The target is the ribonuclease P protein component from Limnobacter: MAKTDRLMLHALFQDTPPQFGILIPKRLAKRAVDRNALKRLIRNACHDTLGNYQGKFLVRLSKPVKAVGHSDRAAWWTELQQLFSDLARRAPSQR

We start from this antibody Fv, with each chain numbered sequentially: VH: QVQLKESGPGLVQPSQTLSLTCTVSGFSLTRDNVNWVRQATGRGLEWMGGVWNLGNTLYNSALKSRLTITRDTSKSQVFLKMHSLQSEDTATYYCAREYVSLSNPRLALDAWGQGTTVTVSS VL: DIQMTQSPASLSASLGETVTIECRASEDAYFTVAWYQQKPGKSPQLLIYNAATLHTGVPSRFSGSGSGTQYSLKINSLQSEDVASYFCQHRRRGVYTFGGGTKLELK

Predicted complex (target, then binder):
């Protein structure tokens, strides 16, 4: 399991096409617009990076989020790259 | 040292099928992605399609109906086959690698072949 | 697909000048923008990926910046070997989209 300040990534590397799940609990992101913005950003990042790896992957929000506006998206994208880097350390057979 | 080299016929006639080979060294086709990009003289770059490290393929929608990309991982070769050539298919054809990384994804073509020029004329 | 609109189409500058090339994405590119240099008669070469990360061996006079839909390539202290065409690129879900290119010439 990989983690950053606000995200967790559960990975099962296995001989299946990549499958991505996203869990954003309503109690951590109250507004639907923010949940949807974060889901889209996570899905794009997963497809672009994890799409080269076989297995099942679940990204989960682990801390409260007040808003996900246009100005916040750069920071979220960076945090997702940090999350994937942490996964790489925990899965040494991957690069 | 990462290298890619395109090979194939330089001159083909309209309606014929183009067959190109990309021979790679310094990386494995099962670890990294390979893409085909073409460039007509004095024109921009057009992505044609690619084969990913897992063997799946993806194509430019404008070319998909006549384009097939395959590979032979044991020979370190990627193949491009495009049917029904016309004069507008005259271009330099490149194969290029995307380094696959979980920790530092490039999302870019970080190594290119020298290109092979294909002229479609009667 | 995301469209990449590159400007200017051509540019003339003197040695030692700083030049900037712009690339606009039709939607948010999330820093997933690369820049390529293509010298006359040669294949393209990667300069910058992830908007601002210099590829190995690229001189530090090249820099990239931007966010959202607006991205830039900057060349400080122009050298004669920088005469080339420059292309921006975005990649989403395995699909590559290139800008139309900028031809850089010396005055």

Every structure and every effect here is a computed prediction, and none has been confirmed by experiment.

The first round combines heavy-chain L102Y with light-chain R92K. After these mutations, the predicted affinity for the target is far lower. Heavy-chain Leu102 originally nestles among target Tyr53, Phe84, Leu87 and Ala88, while light-chain Arg92 only grazes target Asn44 and Asp48. The variant cannot be placed reliably, and this round alone cannot tell us which mutation is responsible.

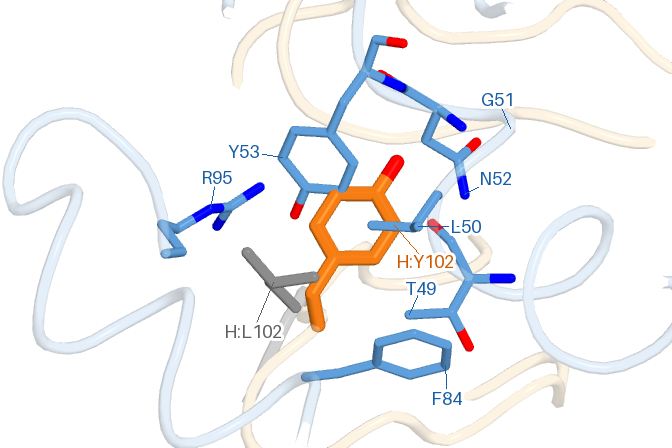
Heavy-chain L102Y is overlaid on the earlier pose, with the old side chain gray, the new one orange, and target residues including Tyr53 and Phe84 blue. Here and below, any dashes link polar atoms that lie close in one sampled model; the text goes by what most predictions agree on, which may be fewer bonds.

The light-chain R91V variant shows much poorer predicted binding. Arg91, in CDR-L3, forms a salt bridge with target Asp48. Valine has neither the charge nor the reach for that, which may explain why no convincing complex emerges.

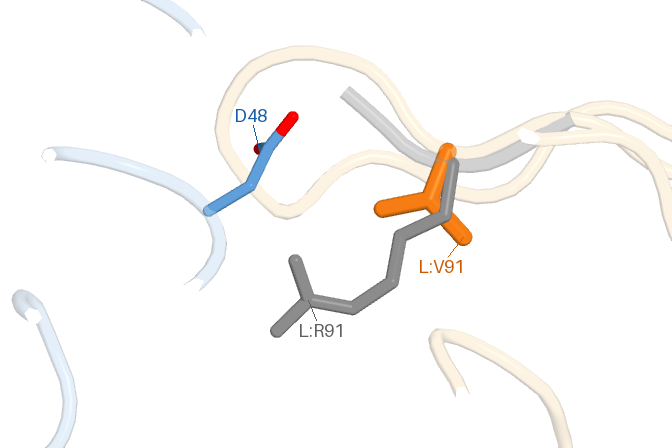
Light-chain R91V is overlaid on the earlier pose beside target Asp48.

Now take heavy-chain L102Y alone. This variant of the binder is predicted to lose much of its affinity and has no dependable pose, so the tyrosine is enough to do the damage. The largely hydrophobic patch around this CDR-H3 leucine probably cannot accommodate a bigger ring with a polar tip.

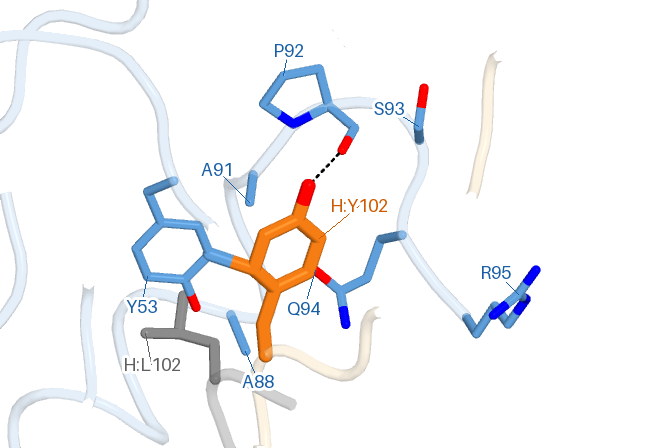
Heavy-chain L102Y appears with target Tyr53, Ala88 and Arg95.

After heavy-chain Y99W together with light-chain Y30R, the modelled affinity is far lower. Beforehand, heavy-chain Tyr99 rests against target Arg95, and light-chain Tyr30 against target Leu41, Arg73 and Trp77. Separate parts of the interface change at once, and the new arrangement is too uncertain to interpret.

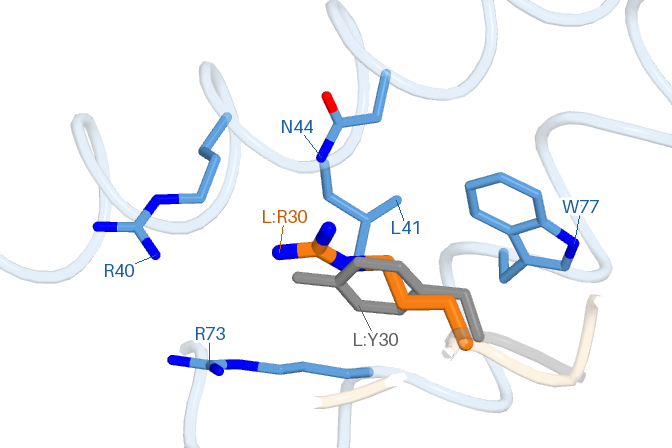
Light-chain Y30R is overlaid on the earlier pose near target Leu41, Arg73 and Trp77.

The light-chain T32S variant shows better predicted binding. This CDR-L1 mutation removes a methyl group and keeps the hydroxyl. Both side chains merely brush target Trp77, so the contacts do not explain the gain. We carry T32S forward in the template, our best design so far.

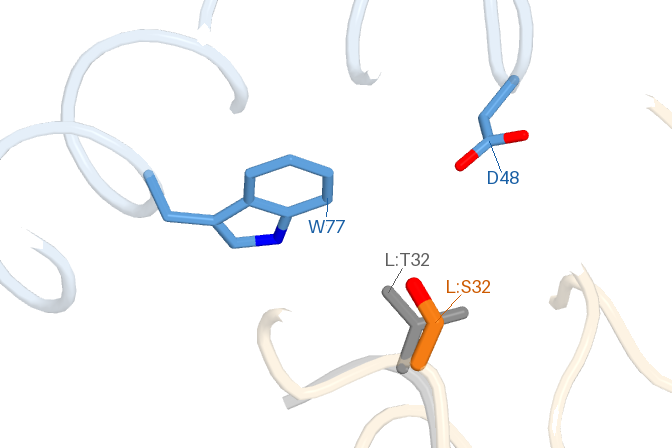
Light-chain T32S appears with target Asp48 and Trp77.

The heavy-chain L54S variant roughly keeps its predicted affinity. Leu54, in CDR-H2, lies against target Asn52, Tyr53 and Gln54, whereas serine just reaches Gln54. Elsewhere, some packing is gained and some lost. The leucine's bulk seems dispensable, but the template stays as it is.

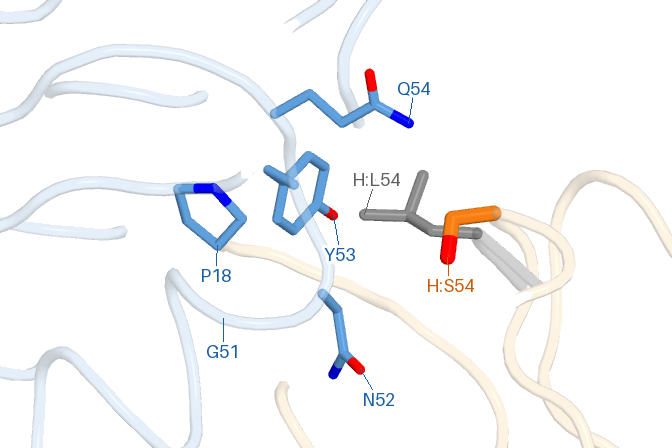
Heavy-chain L54S appears with target Asn52, Tyr53 and Gln54.

After light-chain Y30R on its own, the computed affinity is far lower, and no trustworthy pose remains. We have removed an aromatic ring from target Leu41 and Trp77 and put a positive charge near target Arg73. Lost packing and repulsion are both plausible causes.

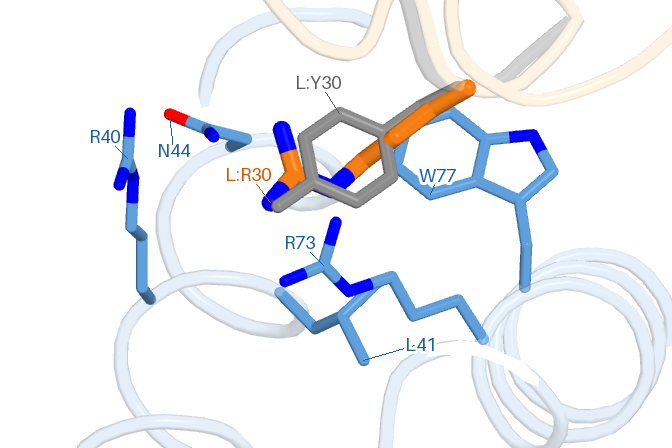
Light-chain Y30R is overlaid on the earlier pose among target Arg40, Leu41, Arg73 and Trp77.

The light-chain R92F variant shows much poorer modelled binding. The arginine only skims target Asn44 and Asp48, and phenylalanine actually settles against Asn44, so the contacts offer no clear explanation. Perhaps a positive charge near the acidic Asp48 helps even without close contact.

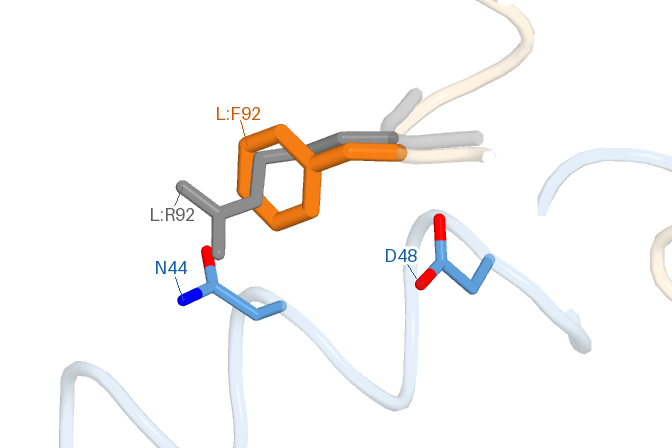
Light-chain R92F appears with target Asn44 and Asp48.

The heavy-chain V100N variant is expected to lose affinity. Like valine, asparagine sits against target Asn52 and Tyr53 and keeps a backbone hydrogen bond with target Arg95. It adds a hydrogen bond to Asn52, but heavy-chain Asn33 loses its own bond to that residue. A polar group here may compete with its neighbours.

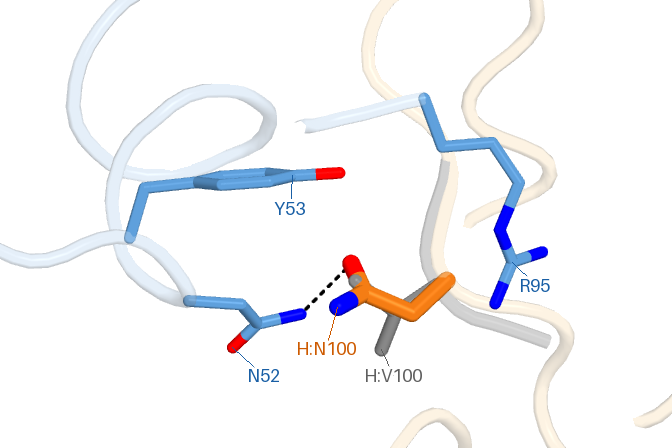
Heavy-chain V100N appears with target Asn52, Tyr53 and Arg95.

After heavy-chain V100S/P105A, the predicted affinity is lower. Serine hydrogen-bonds to target Asn52 but gives up valine's packing against Asn52 and Tyr53, while alanine preserves proline's contact with target Thr49. That fits a preference for a nonpolar residue at position 100, although losing the proline's rigidity could also contribute.

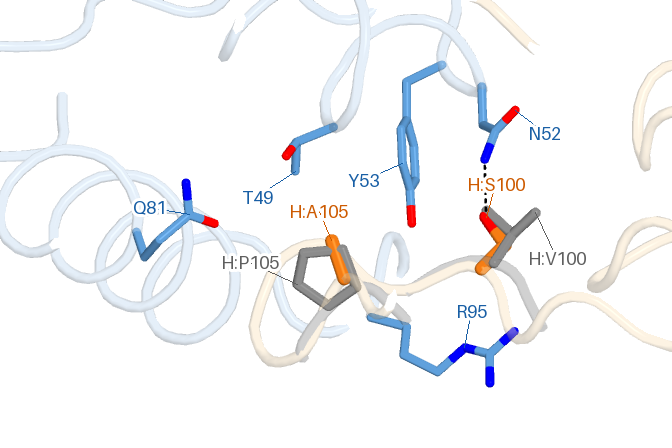
Heavy-chain V100S/P105A appears with target Thr49, Asn52 and Tyr53.

The heavy-chain W52R variant shows better computed binding. The CDR-H2 tryptophan leans on target Gly51 and Asn52, and arginine replaces that packing with a hydrogen bond to Asn52. Among other shifts, light-chain Arg91 gains a hydrogen bond to the backbone of target Asp48. A flexible hydrogen-bond donor may suit this polar end of a helix better than a large ring does. W52R joins T32S in the template.

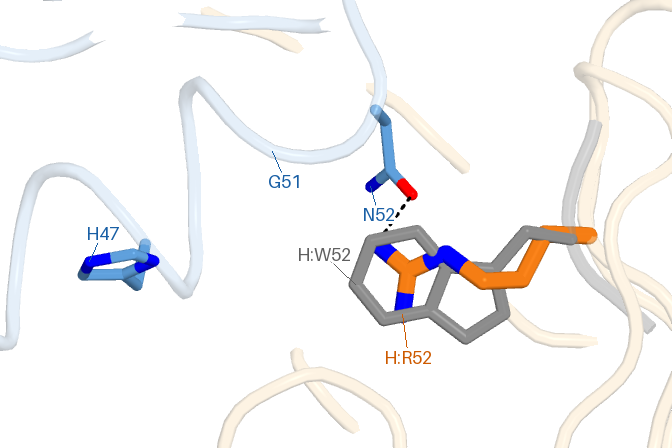
Heavy-chain W52R appears with target His47, Gly51 and Asn52.

The heavy-chain L54W/P105D variant keeps about the same predicted affinity. Tryptophan reaches beyond the leucine's footprint to target Pro17 and Pro18 and hydrogen-bonds to the backbone of target Gly51. Aspartate, meanwhile, loses the proline's contact with target Thr49. The effects may cancel, or both may be small, and neither mutation is kept.

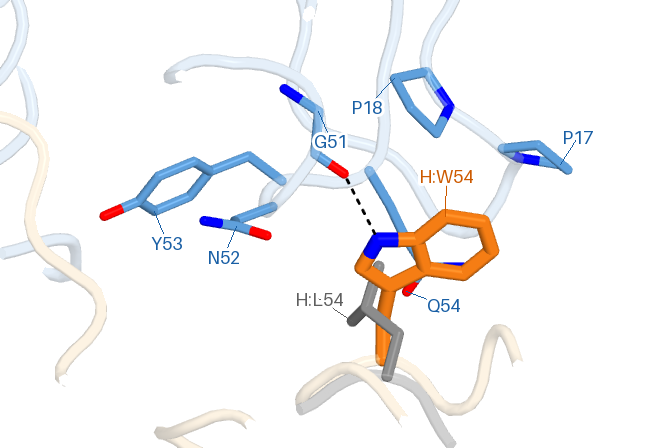
Heavy-chain L54W appears with target Pro17, Pro18, Gly51 and Gln54.

After heavy-chain N53V with light-chain R93N, the expected affinity is far lower. Valine still touches target Asn52 but cannot make the hydrogen bond that heavy-chain Asn53 offers to its backbone. Light-chain Asn93 retains the arginine's contacts with target His47 and Asp48, though without the charge. Either loss could matter, and we cannot separate them.

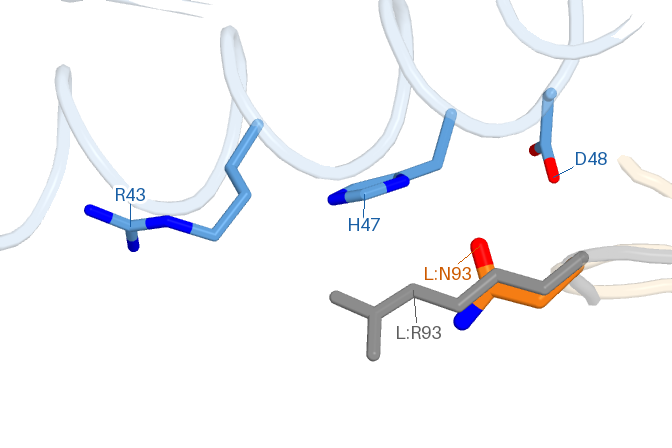
Light-chain R93N appears with target Arg43, His47 and Asp48.

The heavy-chain R106L variant shows essentially unchanged predicted binding. Neither side chain makes lasting contact with the target, which probably explains why so different a residue is tolerated within CDR-H3. The template keeps its arginine.

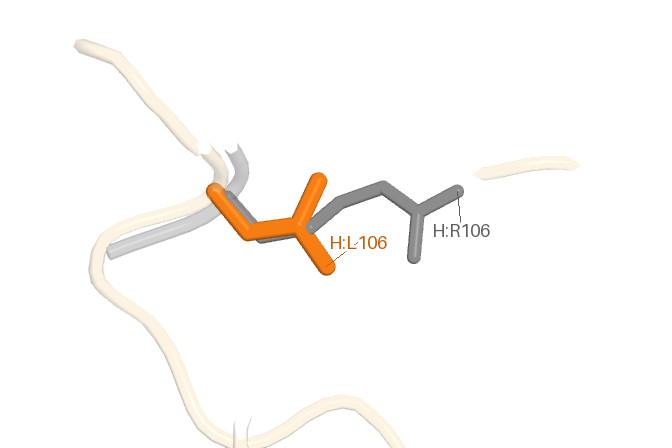
Heavy-chain R106L appears with no target residue close enough to draw.

The variant combining heavy-chain L54S and light-chain F31W gains predicted affinity. Of the leucine's partners, serine retains only target Gln54. Tryptophan covers target Arg73, Ala74 and Trp77 as phenylalanine does, but with a broader ring. Elsewhere, heavy-chain Arg52 moves its hydrogen bond to the backbone of target Gly51, and heavy-chain Glu98 picks up target Asn52. Since L54S was neutral earlier, the tryptophan is the likelier contributor, but that was a different template and F31W is never tested alone. Both mutations enter the template.

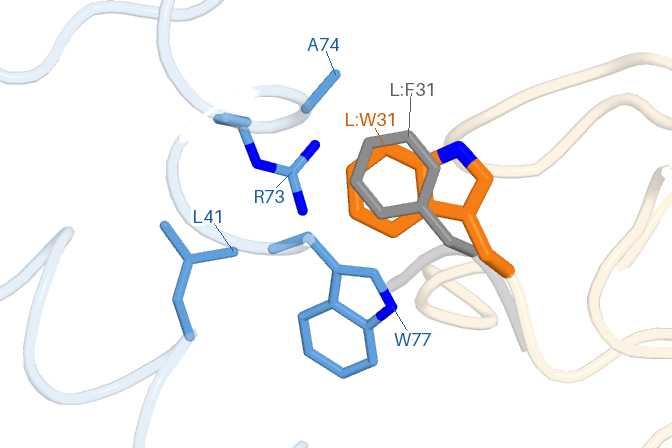
Light-chain F31W appears with target Arg73, Ala74 and Trp77.

After light-chain Y30E, the modelled affinity is lower. The template's tyrosine lies against target Leu41, Asn44 and Trp77. Glutamate hydrogen-bonds to Asn44 and forms a salt bridge with target Arg73, but lets go of Leu41 and Trp77. Its penalty is milder than that of arginine here, suggesting that this basic neighbourhood tolerates a negative charge better, while neither charge replaces the ring.

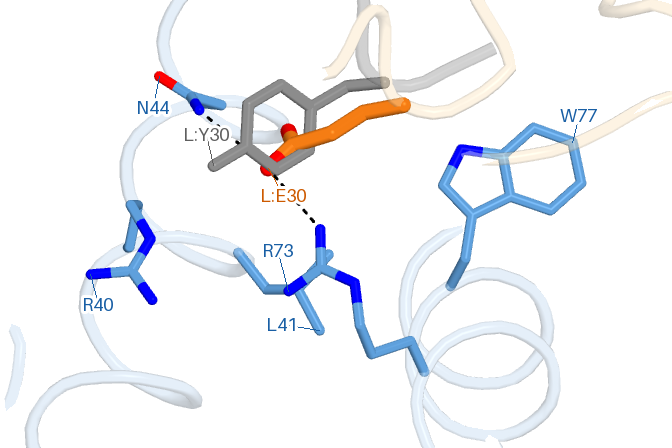
Light-chain Y30E appears with target Leu41, Asn44, Arg73 and Trp77.

The heavy-chain L102E variant shows far poorer predicted binding. In the template, the leucine fits against target Tyr53, Leu87, Ala88 and Arg95, with backbone hydrogen bonds to Tyr53 and Arg95. Glutamate yields no reliable complex, plausibly because burying a charge there is costly.

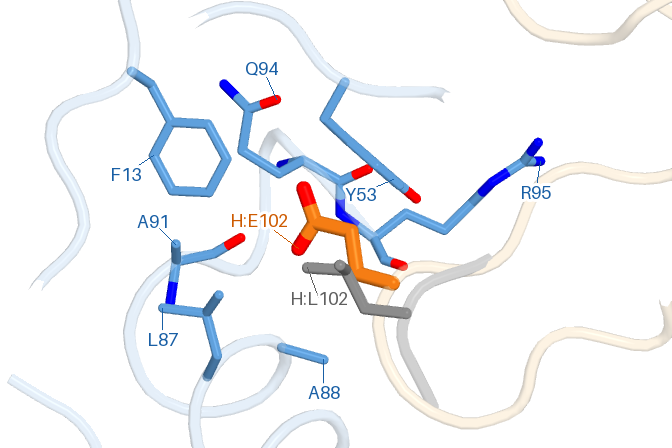
Heavy-chain L102E is overlaid on the earlier pose near target Tyr53, Leu87 and Ala88.

The heavy-chain L102K variant loses much of its computed affinity, and its placement is uncertain. Lysine brings a positive charge to the same leucine site. With both charges and tyrosine faring badly, the site appears to need a nonpolar side chain of about leucine's size.

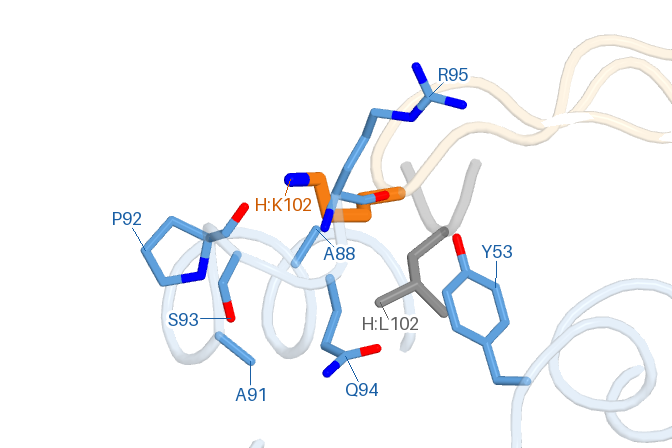
Heavy-chain L102K is overlaid on the earlier pose near target Tyr53, Ala88 and Arg95.

The best design overall carries heavy-chain W52R/L54S and light-chain F31W/T32S. Its interface is modelled with confidence, and its predicted binding is far better than that of the starting design.

Here is its sequence: VH: QVQLKESGPGLVQPSQTLSLTCTVSGFSLTRDNVNWVRQATGRGLEWMGGVRNSGNTLYNSALKSRLTITRDTSKSQVFLKMHSLQSEDTATYYCAREYVSLSNPRLALDAWGQGTTVTVSS VL: DIQMTQSPASLSASLGETVTIECRASEDAYWSVAWYQQKPGKSPQLLIYNAATLHTGVPSRFSGSGSGTQYSLKINSLQSEDVASYFCQHRRRGVYTFGGGTKLELK

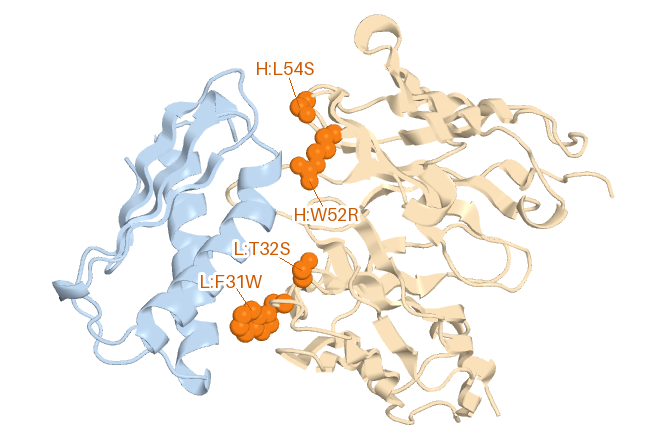
The whole final complex shows the target in pale blue, the binder in pale orange, and the side chains that differ from the start as orange spheres.

So what does this target want from a binder? In the heavy chain, the predictions favor leucine at 102, against target Tyr53, Leu87 and Ala88, and nonpolar valine at 100. Around target Gly51 and Asn52, they favor hydrogen-bonding side chains, supplied by heavy-chain Asn33, Arg52, Asn53 and Glu98. Heavy-chain positions 54 and 106 look permissive.

In the light chain, they favor aromatic rings at 30 and 31 against target Trp77 and its neighbours, serine at 32, and arginines at 91 and 92, near target Asp48. They advise against a charge or tyrosine at heavy-chain 102, small polar residues at heavy-chain 100, either charge at light-chain 30, and hydrophobic replacements at light-chain 91 or 92. An added hydrogen bond or salt bridge does not guarantee better predicted binding, so always ask what it displaces.